# A nanobody against a Yersinia 3'-5' exonuclease

How do you grip a surface that mixes charge with grease? This site on a 3'-5' exonuclease from Yersinia set acidic side chains among hydrophobic ones, beside a strand offering backbone hydrogen bonds. A binder had to cover it while compensating polar groups for the water they lost.

The target: MNNLMIDIETLSQQQNAAIATIAAAFFDPTSGEVGAKFYARLDWEEDIKKGGHFSPNTIKWWLRQSSEARAEIVTDNNEHTCVALTDFYDFIIKHKPENFPLYVWAKSPSFDLAIIREAFVRYSISTAVVWKYWDERDVRTVEAIGKMLGILPRAKAKPTHHAMNDVHDQILAVSSVITRINSEFNLPPFGYEEETK

Our starting nanobody: QVQLQESGGGLVQAGGSLRLSCAASGNTSNIGAMGWYRQAPGKEREFVAGISGGDTFYADSVKGRFTISRDNAKNTVYLQMNSLKPEDTAVYYCAARDYETGDRYWGQGTQVTVSS

Modelled complex:
């Protein structure tokens, strides 16, 4: 599997946001099959001391969420952020394919992936770009196409704001659209060939 | 299910050394990072040291005195504690995280007491 879905929860909307949780799963967009998964609850109080941003508006937003959603980000069962970020990098390296580029998906790359990249910089984690910026993929674009084609419903159930549930929902949305398109055009399974060709 | 077995705690004079060990057993296939936390009486549990892959991390209060290491073949993490101070007195907990579920596993803790 050479596709990775990522979702994060944060204490701010800025690029230097403190990260509360990271969820990721490898998947096959042509079948919806889910592979290796990663989930971490981060010590965002420590992240704030190290330069992570928090915003009063985002804090107020969290206070309005369900007790279940708040319990996932207010917990003693978290990880020191630099350890968790390094563990995330090692997870990606361990499970990424050798002969294919890694495609990384988020809803939106300009939020989730940008914040993760800034966090790697903030913690001086020597992992340069683990993926190329042109290999980033946007769930929102695929969802928009799926709604336009009548593949996806216009309205959705209310999100739970648990990052792993959001990863699962995003995988289902993307794979539903790609699977339907492949079926309508008798296309081979959607997968990128190596860029060097 | 992961089980963590700690050893090596005890009483030591200030300036002395101790070596803690923690062996992980059970279904360890998803164990990524491992580390050590400590809790002094009346204080919150605090991070001491962590290891993920070949990278090591330390709290500022222990840098240069403590060294974390890991034997991947034995799923065992070690904490070498040198130049111990009375403020290092705490219960030391081994921790591991299942990187798939985010679940934390804790040892029962081992008492480290540093006397002046």
């Amino acid at each position: 599997m050479n596709n990775l879905m990522i979702d994060i929860e944060t204490l701010s909307q800025q690029q230097n946001a403190a990260i509360a949780t990271i969820a990721a799963a490898f998947f096959d967009p042509t079948s919806g099959e889910v592979g290796a998964k990663f989930y971490a609850r981060l010590d965002w109080e420590e992240d704030i001391k190290k330069g992570g941003h928090f915003s009063p508006n985002t804090i107020k937003w969290w206070l309005r969420q369900s007790s279940e959603a708040r319990a996932e980000i207010v917990t003693d069962n978290n990880e020191h952020t630099c350890v968790a970020l390094t563990d995330f990098y090692d997870f990606i390296i361990k499970h990424k394919p050798e002969n294919f580029p890694l495609y990384v998906w988020a809803k939106s790359p300009s939020f989730d992936l940008a914040i993760i990249r800034e966090a790697f910089v903030r913690y001086s984690i020597s992992t340069a770009v683990v993926w190329k910026y042109w290999d980033e993929r946007d769930v929102r674009t695929v969802e928009a196409i799926g709604k336009m084609l009548g593949i996806l419903p216009r309205a959705k159930a209310k999100p739970t704001h648990h990052a792993m549930n959001d990863v699962h929902d995003q995988i289902l949305a993307v794979s539903s659209v790609i699977t339907r398109i492949n079926s309508e055009f008798n296309l081979p399974p959607f997968g990128y060939e190596e860029e060097t060709k | 299910q992961v089980q963590l077995q700690e050893s090596g705690g005890g009483l030591v004079q200030a300036g002395g050394s101790l070596r803690l060990s923690c062996a992980a057993s059970g279904n360890t296939s998803n164990i990524g990072a491992m580390g050590w936390y400590r809790q002094a009486p009346g204080k919150e549990r605090e991070f001491v040291a962590g290891i993920s892959g070949g990278d090591t991390f330390y709290a500022d209060s222990v840098k240069g005195r403590f060294t974390i290491s890991r034997d991947n073949a034995k799923n065992t993490v070690y904490l070498q504690m040198n130049s111990l101070k009375p403020e290092d007195t705490a219960v030391y907990y081994c921790a591991a995280r299942d990187y798939e579920t985010g679940d934390r596993y804790w040892g029962q803790g081992t008492q480290v007491t540093v006397s002046s």

Every structure here was modeled, and every binding outcome was a prediction drawn from those models, never a measurement. Numbering runs sequentially along each chain, without an antibody scheme. Edits always refer to the nanobody, and "the parent" means the best design up to that point.

## CDR3 along the target's strand and loop

Where R97L was made, predicted affinity fell sharply. This CDR3 arginine had formed a salt bridge with target D87, bonded to the Y39 backbone and lain against F38 and A40. Leucine touched only target E79, probably a poor exchange in this polar setting.

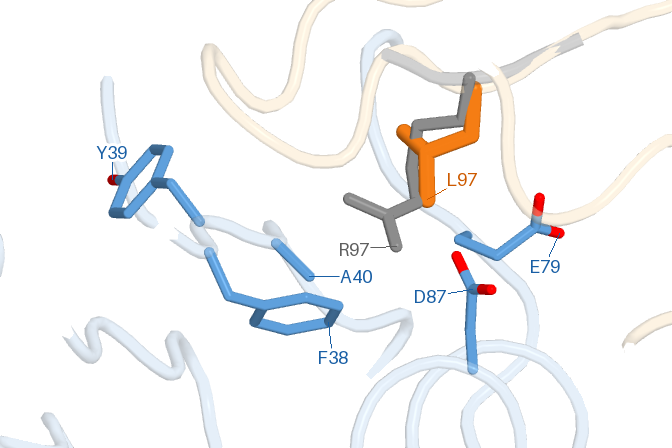
R97L near target F38, Y39, A40, E79 and D87, with the old side chain gray, the new one orange and the target blue. Dashes in these pictures mark polar contacts in a single prediction; some don't hold up in repeat predictions, and the text doesn't count them.

Next came R104M, and the computed hold tightened. Arginine had paired with target E79 and bonded to the N78 backbone. Methionine nestled against N77, N78 and E79, its backbone bonding to N77. Close fit apparently mattered more here than charge. This mutant became the parent.

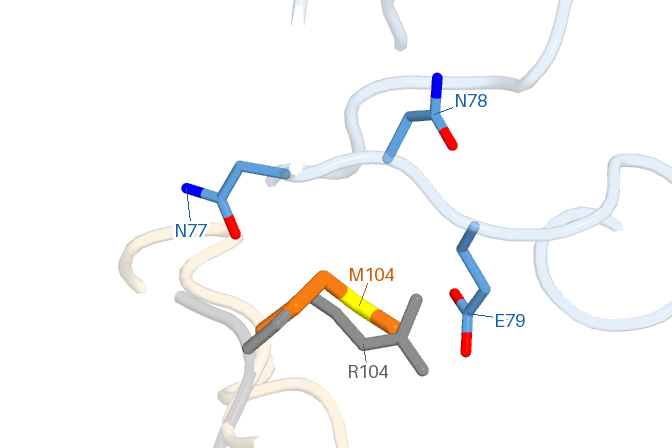
R104M beside target N77, N78 and E79.

M104Y was predicted to bind far more loosely than that parent. Tyrosine hydrogen-bonded to target E79 but let go of N77 and N78. A rigid ring may have followed this loop less well than a flexible chain.

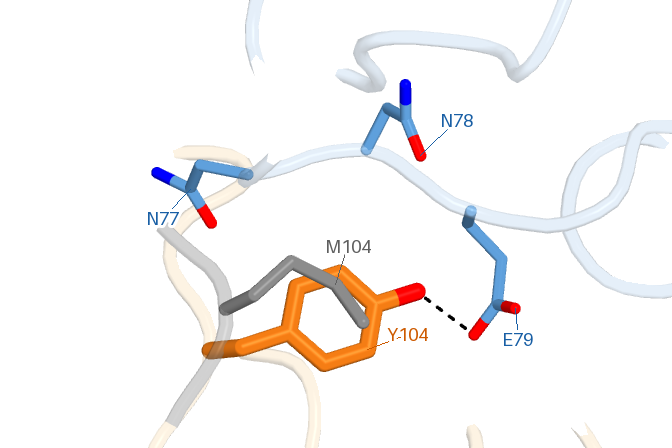
M104Y beside target N77, N78 and E79.

With G102R, the predicted hold loosened greatly. The glycine's backbone had bonded to target Y39 and R41. The mutant yielded no trustworthy pose, so its contacts could not tell us why.

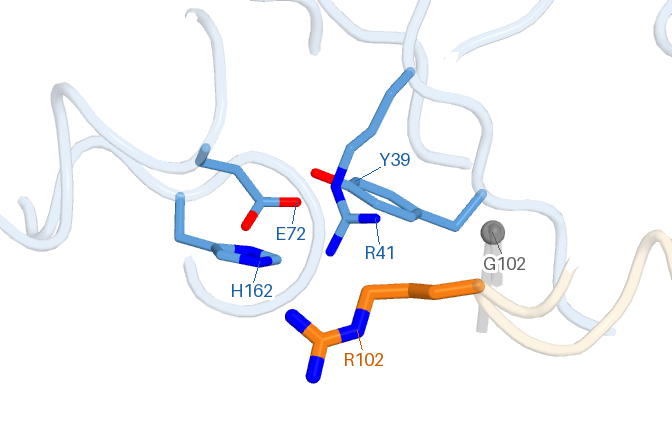
G102R with target Y39, R41, E72 and H162.

## CDR2 and CDR3 around the acidic helix

The G50L/S52N/R97K mutant looked like a far worse binder in the model. In CDR2, leucine leaned on target V83, while asparagine traded serine's T86 and D90 contacts for a bond to D87. Lysine kept the parent's salt bridges to target E79 and D87 but lost F38. Keeping the charge was not enough, though no single edit could be blamed.

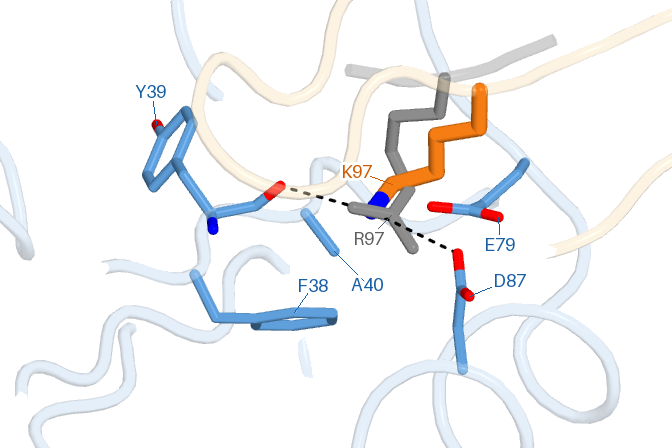
R97K with target F38, Y39, A40, E79 and D87.

Where S52K was made, predicted affinity was preserved. Lysine gained a salt bridge to target D87 and gave up T86 and D90, while binder A33 and D55 lost their packing. The gain and losses perhaps canceled, and we kept the parent.

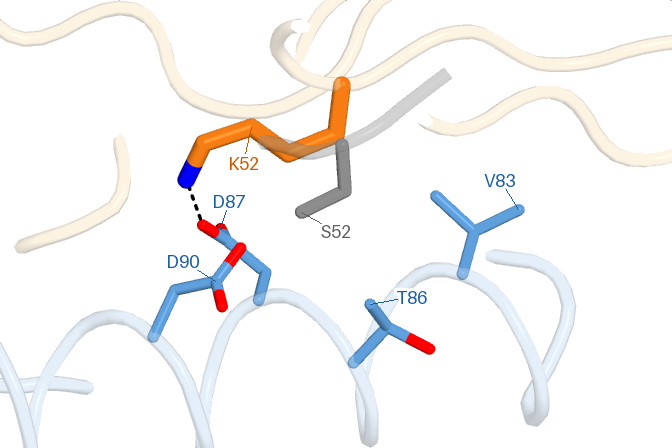
S52K facing target V83, T86, D87 and D90.

For S52H, the computed hold was looser. Histidine kept the bond to target D90 and touched T86 and D87. But binder A33 and D55 again lost their packing, this time without a salt bridge in return, and binder E44 approached the like-charged target E45. The ring may have nudged the whole nanobody.

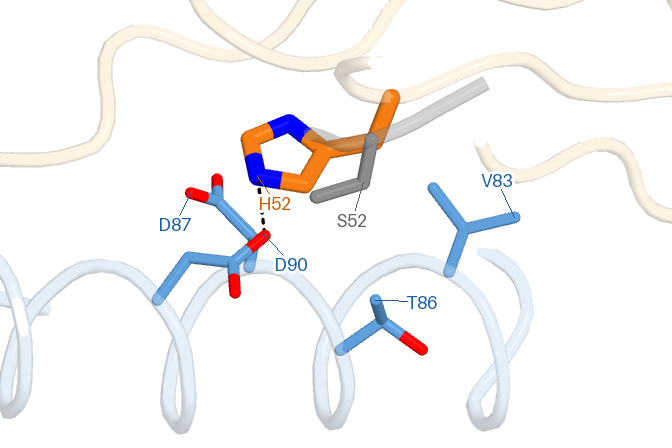
S52H facing target V83, T86, D87 and D90.

G53S/D55Y/M104I was predicted to bind more loosely than the parent. The CDR2 edits retained contact with target D90 and T86, while isoleucine held N77 and N78 but lost E79. Its shorter reach was one possible cause among several.

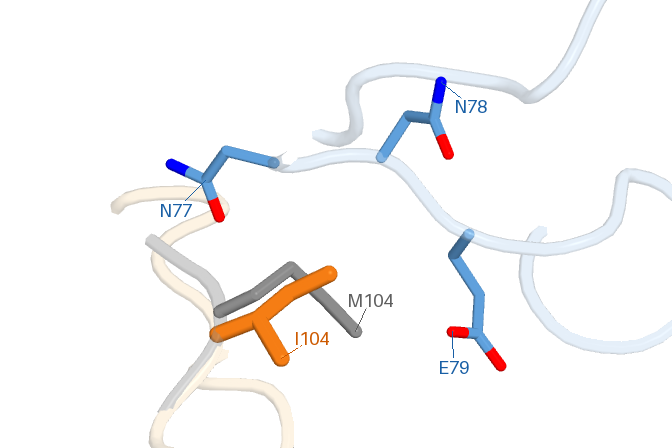
M104I beside target N77, N78 and E79.

With S52D/R97P/Y99Q, the modeled hold weakened greatly. Aspartate brought negative charge close to target D87 and D90. Proline shed arginine's salt bridges, and glutamine lost tyrosine's contact with target F91, though it bonded to D87. Repulsion and lost packing plausibly both contributed.

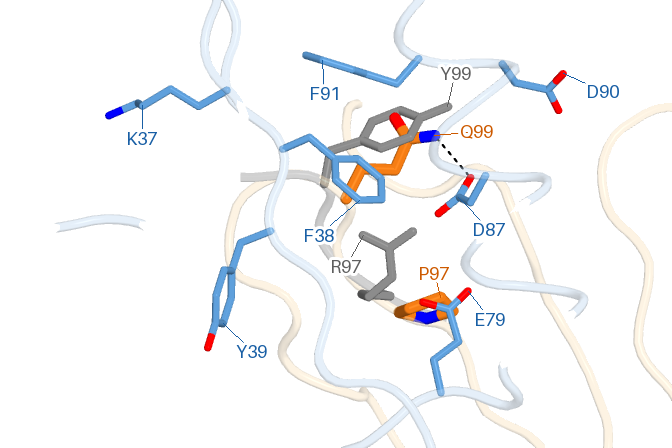
Y99Q and R97P with target K37, F38, Y39, E79, D87, D90 and F91.

The Y99H/G102L mutant was predicted to bind about as well as the parent. Histidine kept a ring against target F38 and F91 and bonded to D87. Both positions lost their backbone bonds to the target strand, but leucine spread across K37, F38, Y39 and M164. New packing may have compensated. The parent stayed.

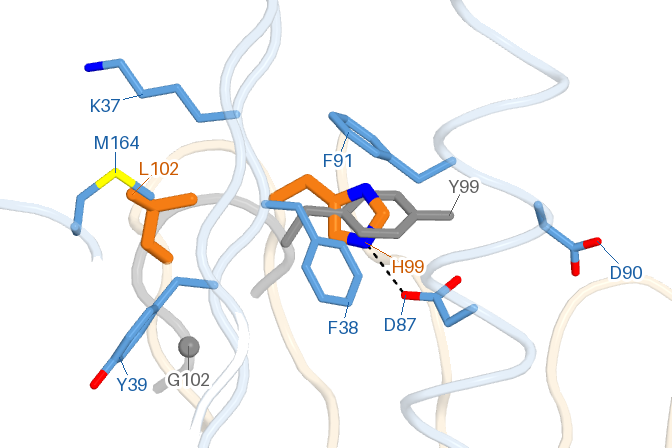
Y99H and G102L with target K37, F38, Y39, D87, D90, F91 and M164.

## CDR1 and CDR3 among the carboxylates

Where A33S/S52A/R97N was made, predicted affinity climbed. The new CDR1 serine bonded to both target E79 and D87, and alanine kept the contact with T86. Asparagine merely rested against E79, while binder D103 gained a bond to target N77.

So the arginine was dispensable in this combination, perhaps because a small hydroxyl now served the same two acids. We could not divide the credit, and all three edits went forward.

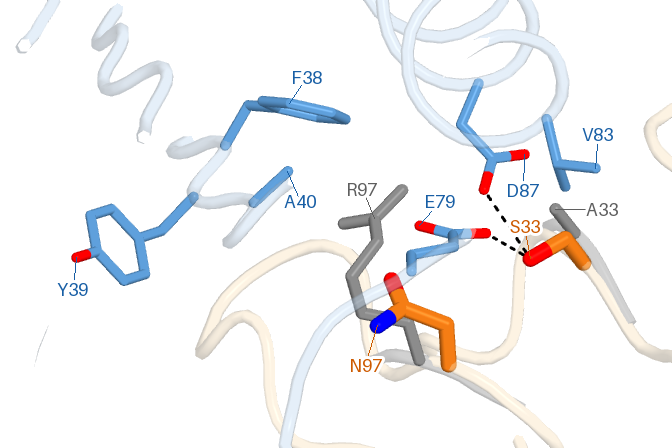
R97N and A33S with target F38, Y39, A40, E79, V83 and D87.

After N97G/D98G/T101W, the computed hold was far looser. Position 97 nearly lost touch with target E79, positions 98 and 101 still only grazed the strand, and binder S33 lost its bond to target D87. Adjacent glycines may have made CDR3 too floppy.

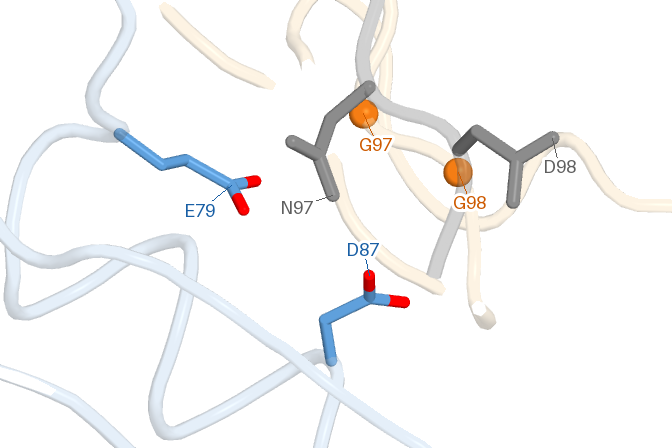
N97G and D98G near target E79 and D87.

S33T was probably indistinguishable from the parent in predicted affinity. Threonine kept the bond to target E79, lost the one to D87, and made close contact with both and with V83. It seemed an even trade, and serine stayed.

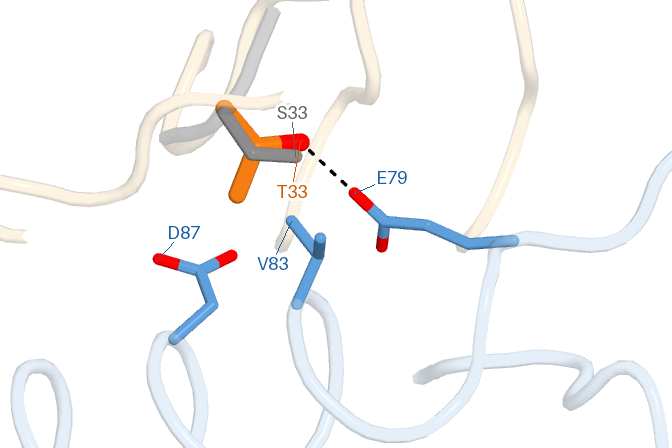
S33T with target E79, V83 and D87.

With S33Y/F57Y/M104S, the predicted hold loosened greatly. Tyrosine 33 lost the side-chain bonds to the target's acids, and tyrosine 57 gained a bond to target T86 but left V83. Serine 104 bonded to target N77 and N78 yet lost E79. The new hydrogen bonds apparently could not repay those losses.

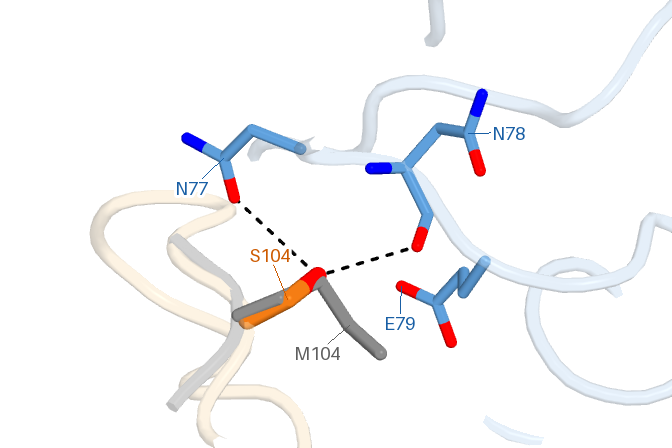
M104S beside target N77, N78 and E79.

The T28I/G32N mutant looked like a better binder in the model. Glycine 32 had only brushed target D87, whereas asparagine bonded to both D87 and D90, as an amide's donor group can. Position 28 made no lasting contact before or after. That made asparagine the likelier cause, though it was never tested alone. Both edits entered the parent.

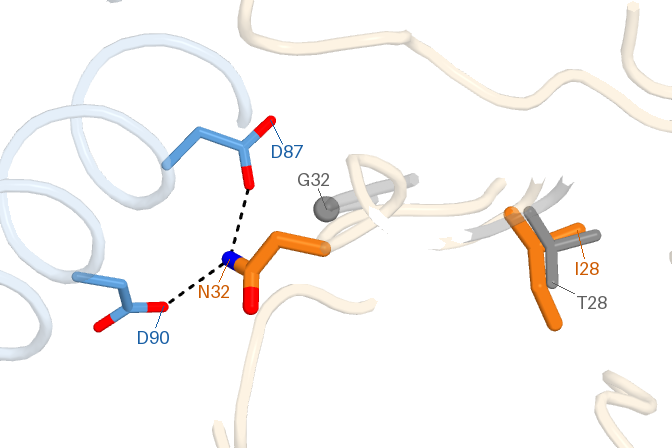
G32N and T28I with target D87 and D90.

## CDR3 at the strand edge

Where G102P/D103Y was made, predicted affinity dropped steeply. Proline, which has no backbone NH, touched target Y39 but lost the bonds to Y39 and R41. Tyrosine gave up aspartate's salt bridge to target R41 and its bond to N77. Either loss could have been costly.

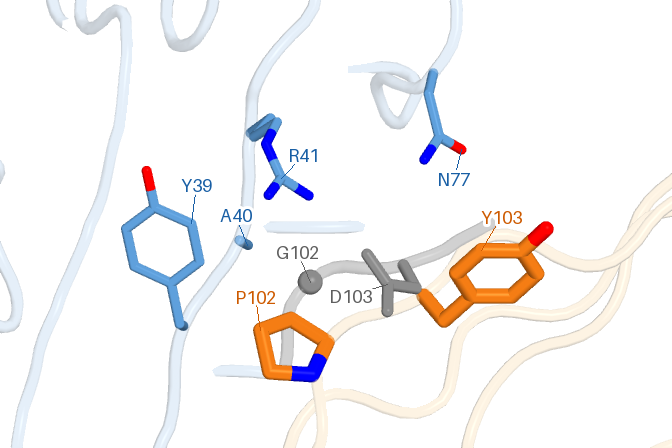
G102P and D103Y with target Y39, A40, R41 and N77.

For T101S/G102L, the computed hold was far looser. Serine made no steady contact. Leucine touched target Y39, H162 and M164 but lost glycine's backbone bonds, and binder M104 lost its bond to target N77. Leucine had been tolerated alongside Y99H in an earlier parent, so its effect seemed to depend on context.

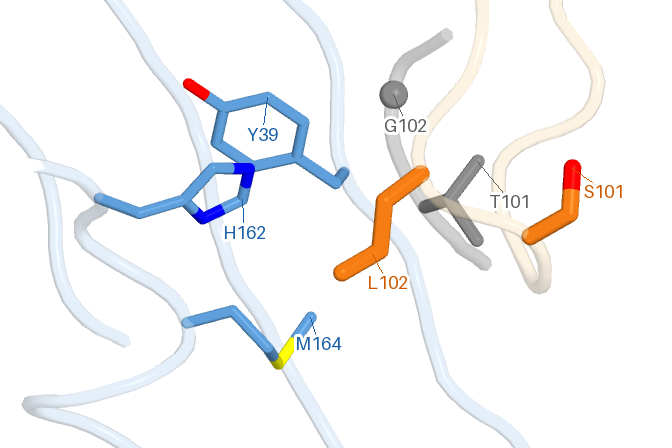
G102L and T101S with target Y39, H162 and M164, the old binder laid onto the new pose.

## What this target wants

The best design carried T28I/G32N/A33S/S52A/R97N/R104M. It had a confidently modeled interface and was predicted to bind far better than the start.

Its sequence: QVQLQESGGGLVQAGGSLRLSCAASGNISNINSMGWYRQAPGKEREFVAGIAGGDTFYADSVKGRFTISRDNAKNTVYLQMNSLKPEDTAVYYCAANDYETGDMYWGQGTQVTVSS

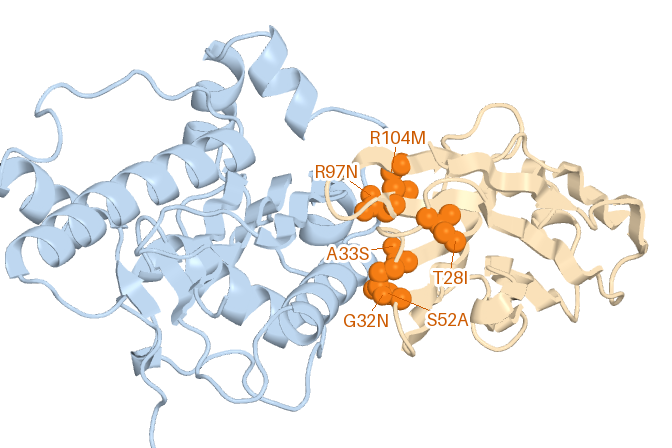
The whole final complex, with the target pale blue, the binder pale orange and side chains that differ from the start as orange spheres.

The predictions favored meeting target E79, D87 and D90 with compact, neutral hydrogen-bond donors: asparagine at binder position 32 and serine or threonine at 33, accompanied by alanine at 52 and asparagine at 97. They favored flexible methionine at 104, along the target's N77 to E79 loop.

The best model also kept binder F47 and F57 over target V83, and the ring of Y99 against target F38, F91 and H95. The backbones of binder Y99 and G102 bonded to the target strand, and D103 paired with target R41.

The predictions argued against lone substitutions of leucine at 97, tyrosine at 104, histidine at 52 or arginine at 102. Less certainly, since these came in combinations, they disfavored an acid at 52 and new glycines or prolines in CDR3. Acidic as this site was, the preferred design had shed two interface arginines, suggesting that well-placed hydrogen bonds and close fit counted for more than positive charge.